Tuning an antibody against dynein regulation protein LC7

The surface this antibody covers on the bacterial dynein regulation protein LC7 consists of two helices and their neighboring loops. One helix is largely polar and acidic, while the other offers a hydrophobic patch beside a lysine.

Target: MLNPQLSTLVITPEGIQRITVLLNELQSETNAKSILLVEKSGQHLAMVGEESPHVMALAALVVGAFSSTREIARLLGEAEFKTMFQQGSKLNIFISLLDSQDLITVIFDERTTLGMIKLKTQQMTKKISDEVRAMSSSGAQGHGPWR

Starting heavy and light variable domains: VH: QVQLQQSDAELVKPGASVKISCKASGYNFGSKVMHWVKQKPEQGLEWIGYILPQFSYTKYNEKFKGKATLTADKSSSTAYMQLNSLTSEDSAVYFCKMNNFGYWGQGTTLTVSS VL: DIVMTQSQKFMSTSLGNRVSVTCKASQNIYEALAWFQQKPGQSPKTLIYSATIRASGVPDRFTGSGSGTDFTLTINNVQSEDLAEYFCQQTLDYPRTFGGGTKLEIK

Co-folded model of the target and the binder:
Amino acid sequence: MLNPQLSTLVITPEGIQRITVLLNELQSETNAKSILLVEKSGQHLAMVGEESPHVMALAALVVGAFSSTREIARLLGEAEFKTMFQQGSKLNIFISLLDSQDLITVIFDERTTLGMIKLKTQQMTKKISDEVRAMSSSGAQGHGPWR
Amino acid sequence: QVQLQQSDAELVKPGASVKISCKASGYNFGSKVMHWVKQKPEQGLEWIGYILPQFSYTKYNEKFKGKATLTADKSSSTAYMQLNSLTSEDSAVYFCKMNNFGYWGQGTTLTVSS
Amino acid sequence: DIVMTQSQKFMSTSLGNRVSVTCKASQNIYEALAWFQQKPGQSPKTLIYSATIRASGVPDRFTGSGSGTDFTLTINNVQSEDLAEYFCQQTLDYPRTFGGGTKLEIK
């Protein structure tokens, strides 16, 4: 039975600003080309770096790609995969699952390393997850005794 | 091409304030952090803080809180650092710097003399 | 604060030689280290970031190595224009901190 007071994401200018600051810091620390935060439903929450006219399609495809690895995890007896790395000839994509179940997507090239991307993303995951949760809590009733 | 052009050298008296500018060109000024660094001979380099101009978001080295104030004007692509209550210890060369991999401004020499 | 130490304040070498400038962090900073060159009378120039990545326009005779707490900037085939002071900076955490510098003289 679904809880009728399920959390909903309420996008606020202040919440998006705080998230965007964190993503700009992450890009500055790594020299990534772009960083995209994708809400678990496929909606992008924020993007920094190089602009793309395809951000909505990219967000949906990233969620789809990561979600397909959950079935692989189930078949292998793994609870979930936390990261996904795709290596291209010119570009690389690193995807990291937040505790909020949203995805950080980092697009980068030879001007940085996967090691730096992992390190700096890991430093930021809690802060970014907390900001997303703050927006979800603002849009939802508390979860006290069932009311 | 990225360029950071800083304001000219300053000679000021103790107790005064000064505002150093850093005009940026060749990139999206609002979306990149701008760092400020102090260099004194024999004491090396000290990080002062940064500003993200898009939101006027700042982060300061605790040593410089109250001494330095970072601001930015997006319409002119110019970052500013104001230094207050100047003493001889504030005599130094001050640099702006874009990001970790970025360009440095040419430096602004501040001389505080009695 | 993370302390960055460059134990060699001065180094002297001849044209064509290889020199190594060292930098030690007071704690594990992984690969979060940058190297800067400052020629006399000039602003610093970024040489290396992320411990090993050369910045744009930096000759390949400059290489960075190391991780954790011990880092090295190696200059191969030293040229006369390499007369400068070399600084490391940790980029793991705030406040950003710099090494004390190493002045390279060329004889």

Numbering runs sequentially along each chain, and binder residues are marked heavy or light. Nothing here has been made or tested; structures and binding effects are computed. Each mutant is compared with the baseline, the best design so far.

What happens with phenylalanine in place of heavy Val33 and valine in place of light Ile53?

Result: Predicted binding is stronger, and both swaps enter the baseline. In CDR-H1, valine only grazes target Ser28, whereas the ring lies against Asn24, Glu25 and Ser28, plausibly filling a gap. In CDR-L2, Val53 keeps target Arg111 and Thr112 but gives up Thr113.

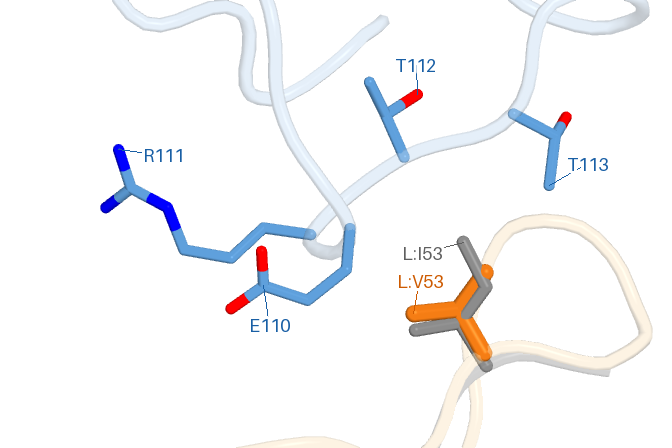
Light Ile53 to valine near target Arg111, Thr112 and Thr113, with the old side chain gray, the new one orange and target residues blue. Each close-up shows one of several predicted models, with close polar atoms joined by dashes; the text goes by what most predictions agree on, which may be fewer bonds.

What about threonine in place of heavy Ser31 and tryptophan in place of light Ser50?

Result: The mutant's predicted binding is weaker. Heavy 31 skims target Asn24 either way. Tryptophan in CDR-L2 adds target Leu119 to the Met116 contact, but light Glu31 loses its hydrogen bonds to Thr113 and the Met116 backbone, suggesting crowding.

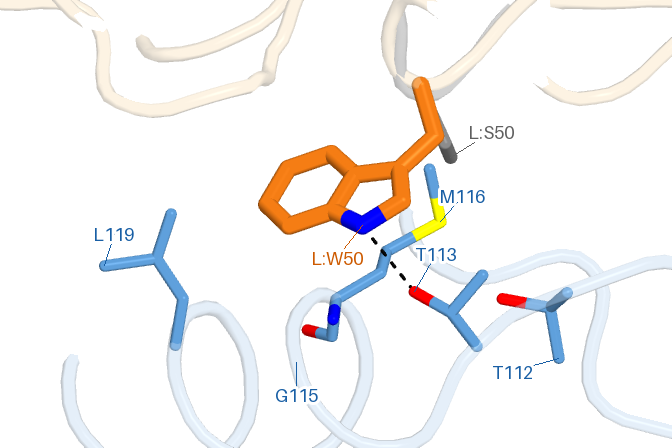
Light Ser50 to tryptophan near target Met116 and Leu119.

How do valine in place of heavy Tyr57 and proline in place of light Leu92 fare?

Result: Predicted binding is far weaker. Heavy 57 still meets target Val21, but proline in CDR-L3 loses the Leu119 contact and a backbone hydrogen bond to Lys120. Its rigid ring may distort the loop. Heavy Tyr50 and Asn100 also lose hydrogen bonds.

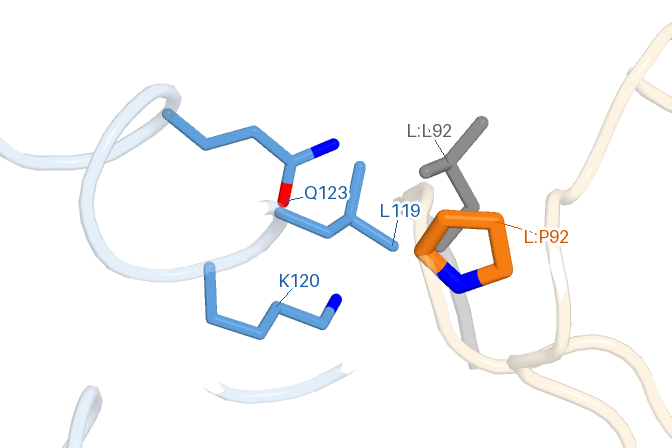
Light Leu92 to proline near target Leu119, Lys120 and Gln123.

And leucine in place of heavy Phe101, with tyrosine in place of light Leu92?

Result: Predicted binding hardly moves, so the baseline stays. In CDR-H3, leucine trades faint contact with target Ser28 and Glu29 for Asn31. Like the leucine it replaces, tyrosine covers target Leu119 and keeps backbone bonds to Lys120 and Gln123.

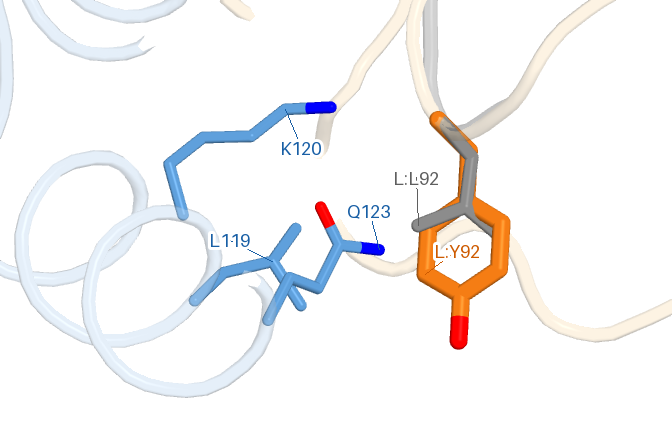
Light Leu92 to tyrosine near target Leu119, Lys120 and Gln123.

What comes of phenylalanine in place of light Leu92 and serine in place of light Tyr94?

Result: Again, predicted binding is about level. Phenylalanine preserves the contacts at 92. Serine drops a marginal contact with target Glu29, while heavy Lys59 gains a salt bridge to Glu25, perhaps compensating.

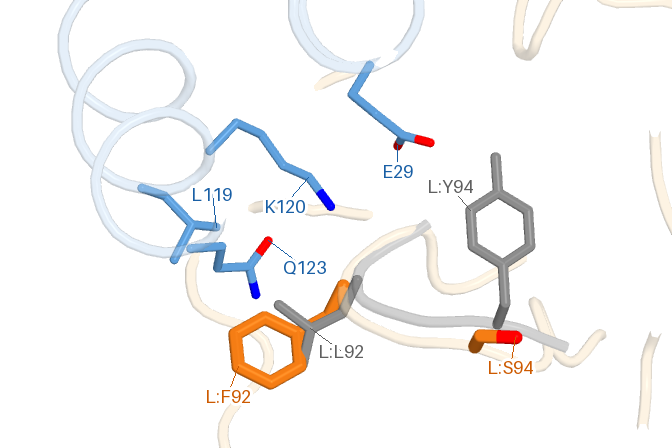
Light Leu92 to phenylalanine and Tyr94 to serine near target Glu29 and Leu119.

What about methionine in place of light Tyr49 and lysine in place of light Arg96?

Result: The pair gives stronger predicted binding and joins the baseline. At framework position 49, methionine surrenders hydrogen bonds to target Asn31 and the Arg111 backbone. Lysine in CDR-L3 retains the Glu29 salt bridge, still near positive Lys120. The gain may lie elsewhere: heavy Asn100 now meets Glu29, and light Tyr94 hydrogen-bonds to Glu25.

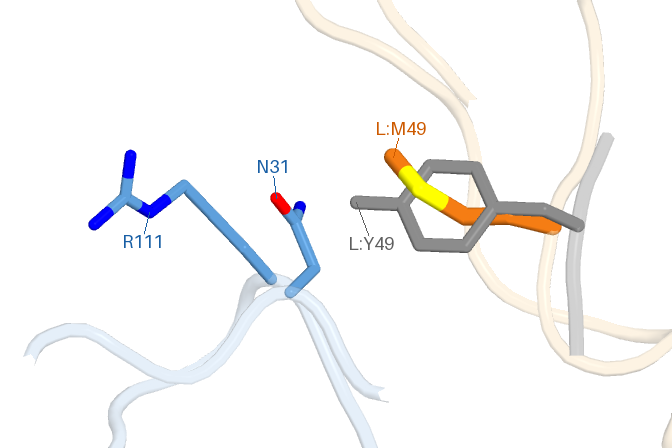
Light Tyr49 to methionine near target Asn31 and Arg111.

How does the design take tyrosine in place of heavy Phe33 and leucine in place of heavy Tyr57?

Result: Binding is predicted to be weaker. Tyrosine adds a hydrogen bond to the target Glu25 backbone, but leucine in CDR-H2 scarcely reaches Val21. Heavy Tyr50 loses its Glu25 bond and heavy Leu52 leaves Val21 and Asn24, which may outweigh the addition.

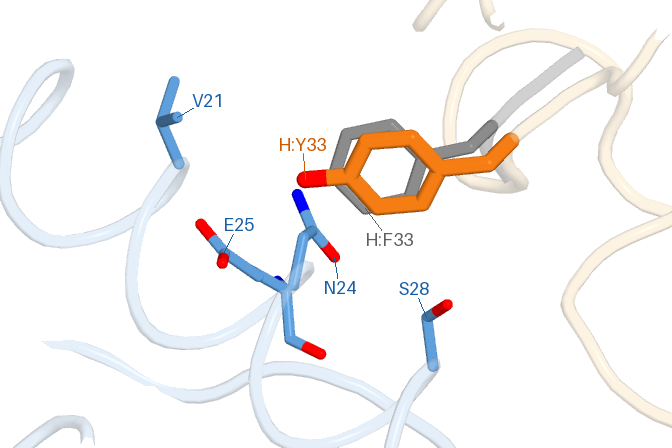
Heavy Phe33 to tyrosine near target Asn24, Glu25 and Ser28.

What if isoleucine returns in place of light Val53, and arginine in place of light Lys96?

Result: Weaker predicted binding follows. Isoleucine regains target Thr113 and arginine keeps the salt bridge, yet heavy Asn100 and Phe101 lose Glu29, and light Tyr94 loses its Glu25 bond. The larger residues may hold their neighbors off the target.

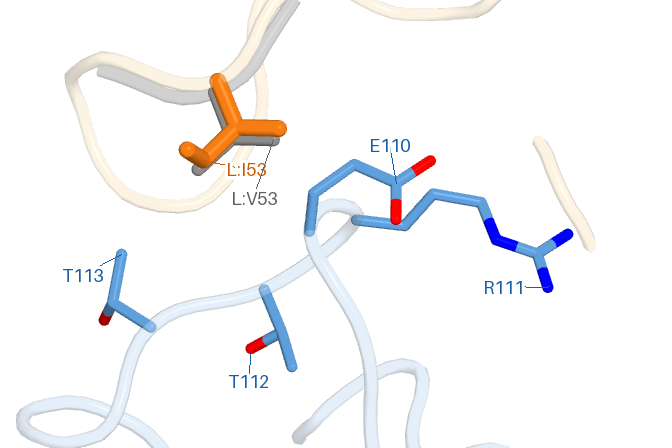
Light Val53 to isoleucine near target Arg111, Thr112 and Thr113.

What do threonine in place of light Ser50 and alanine in place of light Leu92 do?

Result: They make predicted binding weaker. Threonine still touches target Met116. Alanine keeps both backbone bonds but is too short for Leu119, so the missing hydrophobic contact is a likely cost.

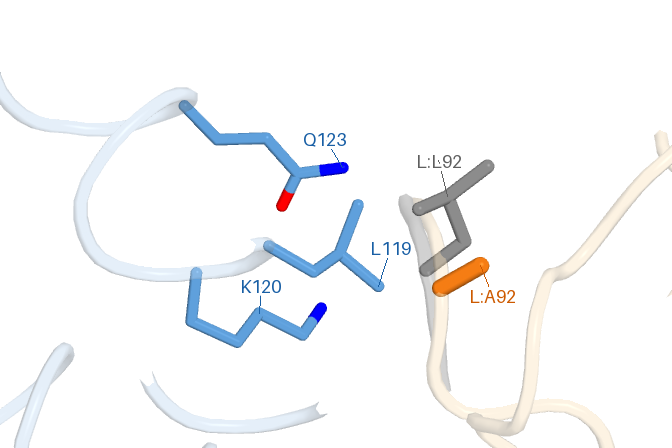
Light Leu92 to alanine near target Leu119, Lys120 and Gln123.

How about leucine in place of heavy Phe55 and aspartate in place of heavy Asn100?

Result: Predicted binding is essentially unchanged. Leucine in CDR-H2 holds target Gln17 and Thr20 but not Val21. Aspartate in CDR-H3 still hydrogen-bonds to Ser28, though it puts a negative charge beside Glu29; nearby light Lys96 may soften that repulsion.

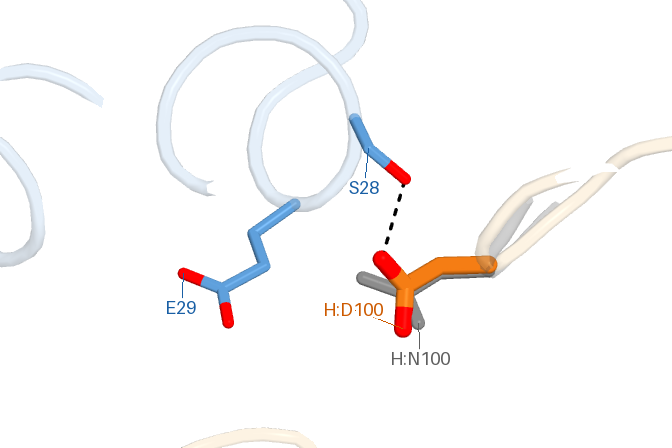
Heavy Asn100 to aspartate near target Ser28 and Glu29.

What if valine returns in place of heavy Phe33, and tyrosine in place of light Met49?

Result: Predicted binding comes out weaker. Tyrosine recovers its bonds to target Asn31 and Arg111, but valine merely brushes Asn24, and heavy Asn100 loses a Ser28 bond. Engaging this helix may matter more than those loop bonds.

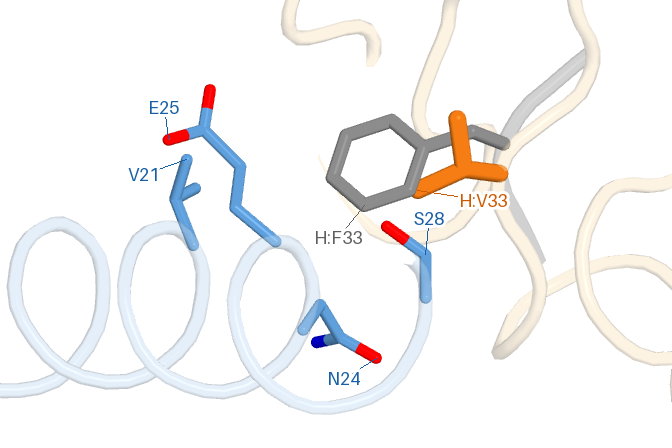
Heavy Phe33 to valine near target Asn24, Glu25 and Ser28.

And leucine in place of heavy Phe33, with phenylalanine in place of light Leu92?

Result: There is little difference in predicted binding. Leucine still spans target Asn24, Glu25 and Ser28, and phenylalanine covers Leu119. Neither site seems to require a ring.

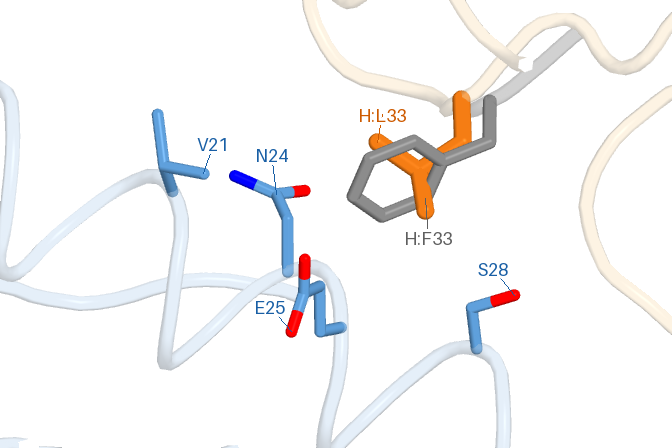
Heavy Phe33 to leucine near target Asn24, Glu25 and Ser28.

What follows from threonine in place of heavy Tyr50 and asparagine in place of light Ser50?

Result: This mutant has weaker predicted binding. Asparagine keeps target Met116 and adds a hydrogen bond to Thr112. The short threonine in CDR-H2 loses tyrosine's bond to Glu25, a plausible cost, and heavy Asn100 and Phe101 slip off Glu29.

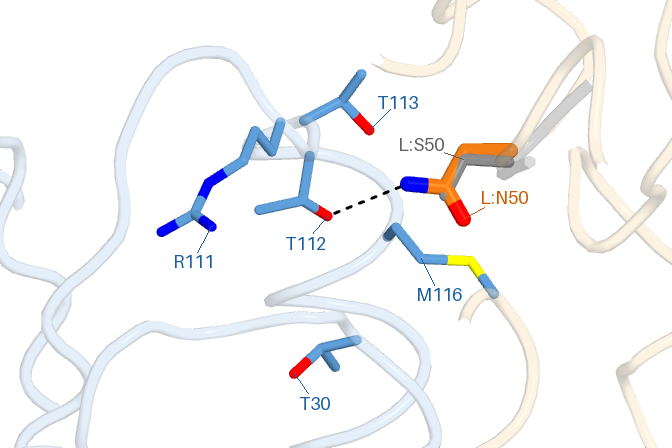
Light Ser50 to asparagine near target Thr112 and Met116.

How do tyrosine in place of light Glu31 and valine in place of light Leu92 compare?

Result: Predicted binding turns weaker. In CDR-L1, glutamate hydrogen-bonds to target Thr113 and the Met116 backbone, likely capping the helix's start; tyrosine only grazes Met116. Valine, like alanine, misses Leu119.

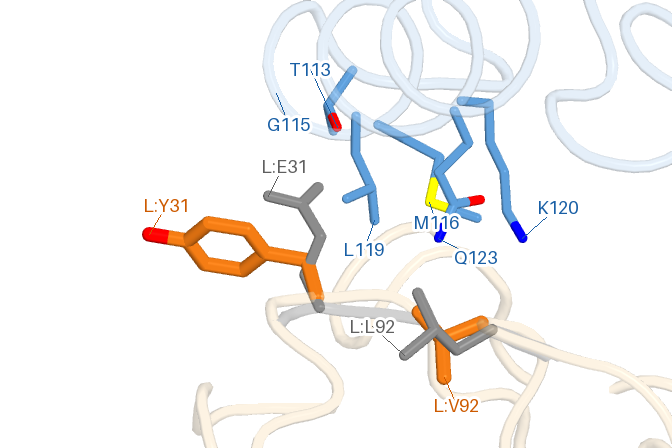
Light Glu31 to tyrosine and Leu92 to valine near target Thr113, Met116 and Leu119.

What about glutamate in place of heavy Phe33 and glycine in place of light Ser50?

Result: Predicted binding grows stronger, and both swaps carry forward. Glutamate replaces the ring's broad contact with hydrogen bonds to target Ser28 and the Glu25 backbone. Glycine nearly lets go of Met116, while light Met49 settles against Thr30 and Thr112, perhaps using the freed room. Either swap could be responsible.

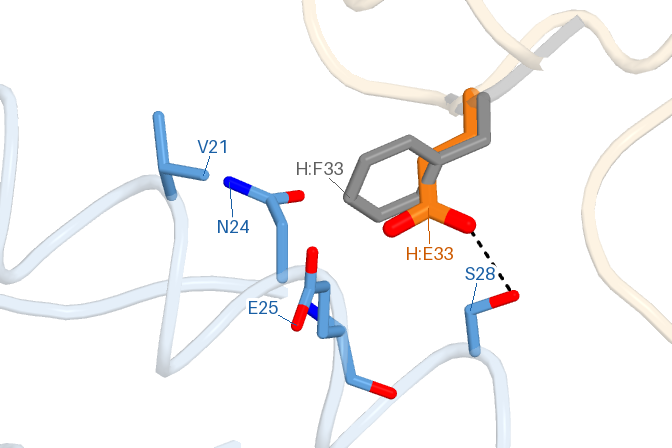
Heavy Phe33 to glutamate near target Glu25 and Ser28.

What happens with valine in place of heavy Asn99 and tryptophan in place of light Val53?

Result: Far weaker binding is predicted. Valine in CDR-H3 still touches target Ser28, but neighboring heavy Asn100 loses its hold there, hydrogen bonds included. Tryptophan shifts from target Arg111 toward Thr113. Either valine's branching or tryptophan's bulk could be disturbing the fit.

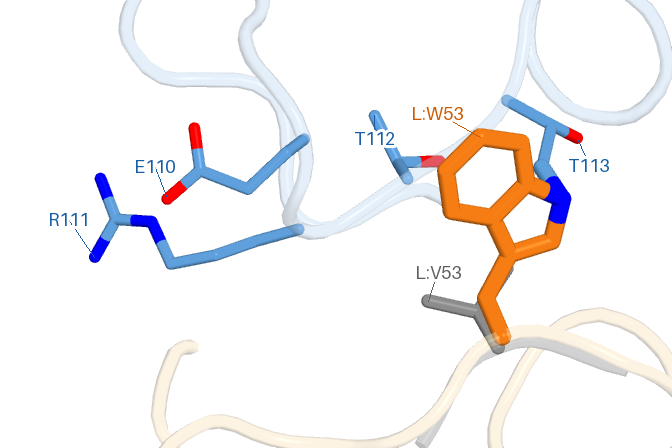
Light Val53 to tryptophan near target Arg111, Thr112 and Thr113.

The best design carries heavy Glu33 with light Met49, Gly50, Val53 and Lys96, and its predicted binding is far stronger than the starting antibody's.

Final sequence: VH: QVQLQQSDAELVKPGASVKISCKASGYNFGSKEMHWVKQKPEQGLEWIGYILPQFSYTKYNEKFKGKATLTADKSSSTAYMQLNSLTSEDSAVYFCKMNNFGYWGQGTTLTVSS VL: DIVMTQSQKFMSTSLGNRVSVTCKASQNIYEALAWFQQKPGQSPKTLIMGATVRASGVPDRFTGSGSGTDFTLTINNVQSEDLAEYFCQQTLDYPKTFGGGTKLEIK

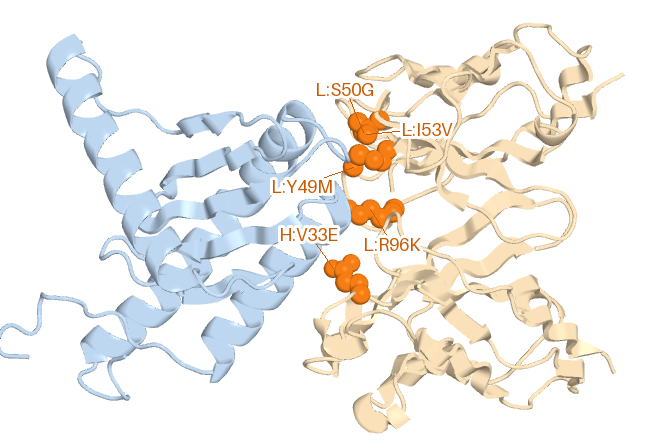
The final complex, with the target pale blue, the binder pale orange and side chains that differ from the start as orange spheres.

What does this target want? Every swap comes paired, so individual preferences are inferences. Along the acidic helix, the predictions favor a heavy 33 side chain that reaches target Glu25 and Ser28, whether glutamate, phenylalanine or leucine. They also favor heavy Tyr50 bonding to Glu25, heavy Tyr57 against Val21, a hydrogen-bonding heavy 100 at Ser28, and light Lys96 paired with Glu29.

On the other helix, they favor light Glu31 at the helix's start, and leucine or an aromatic at light 92 to cover target Leu119 while the backbone bonds to Lys120 and Gln123. Beside the target's loops, flexible light Met49 and small light Gly50 and Val53 fare best. The predictions argue against tryptophan at light 50 or 53, proline or short side chains at light 92, and new contacts gained at the expense of neighboring hydrogen bonds.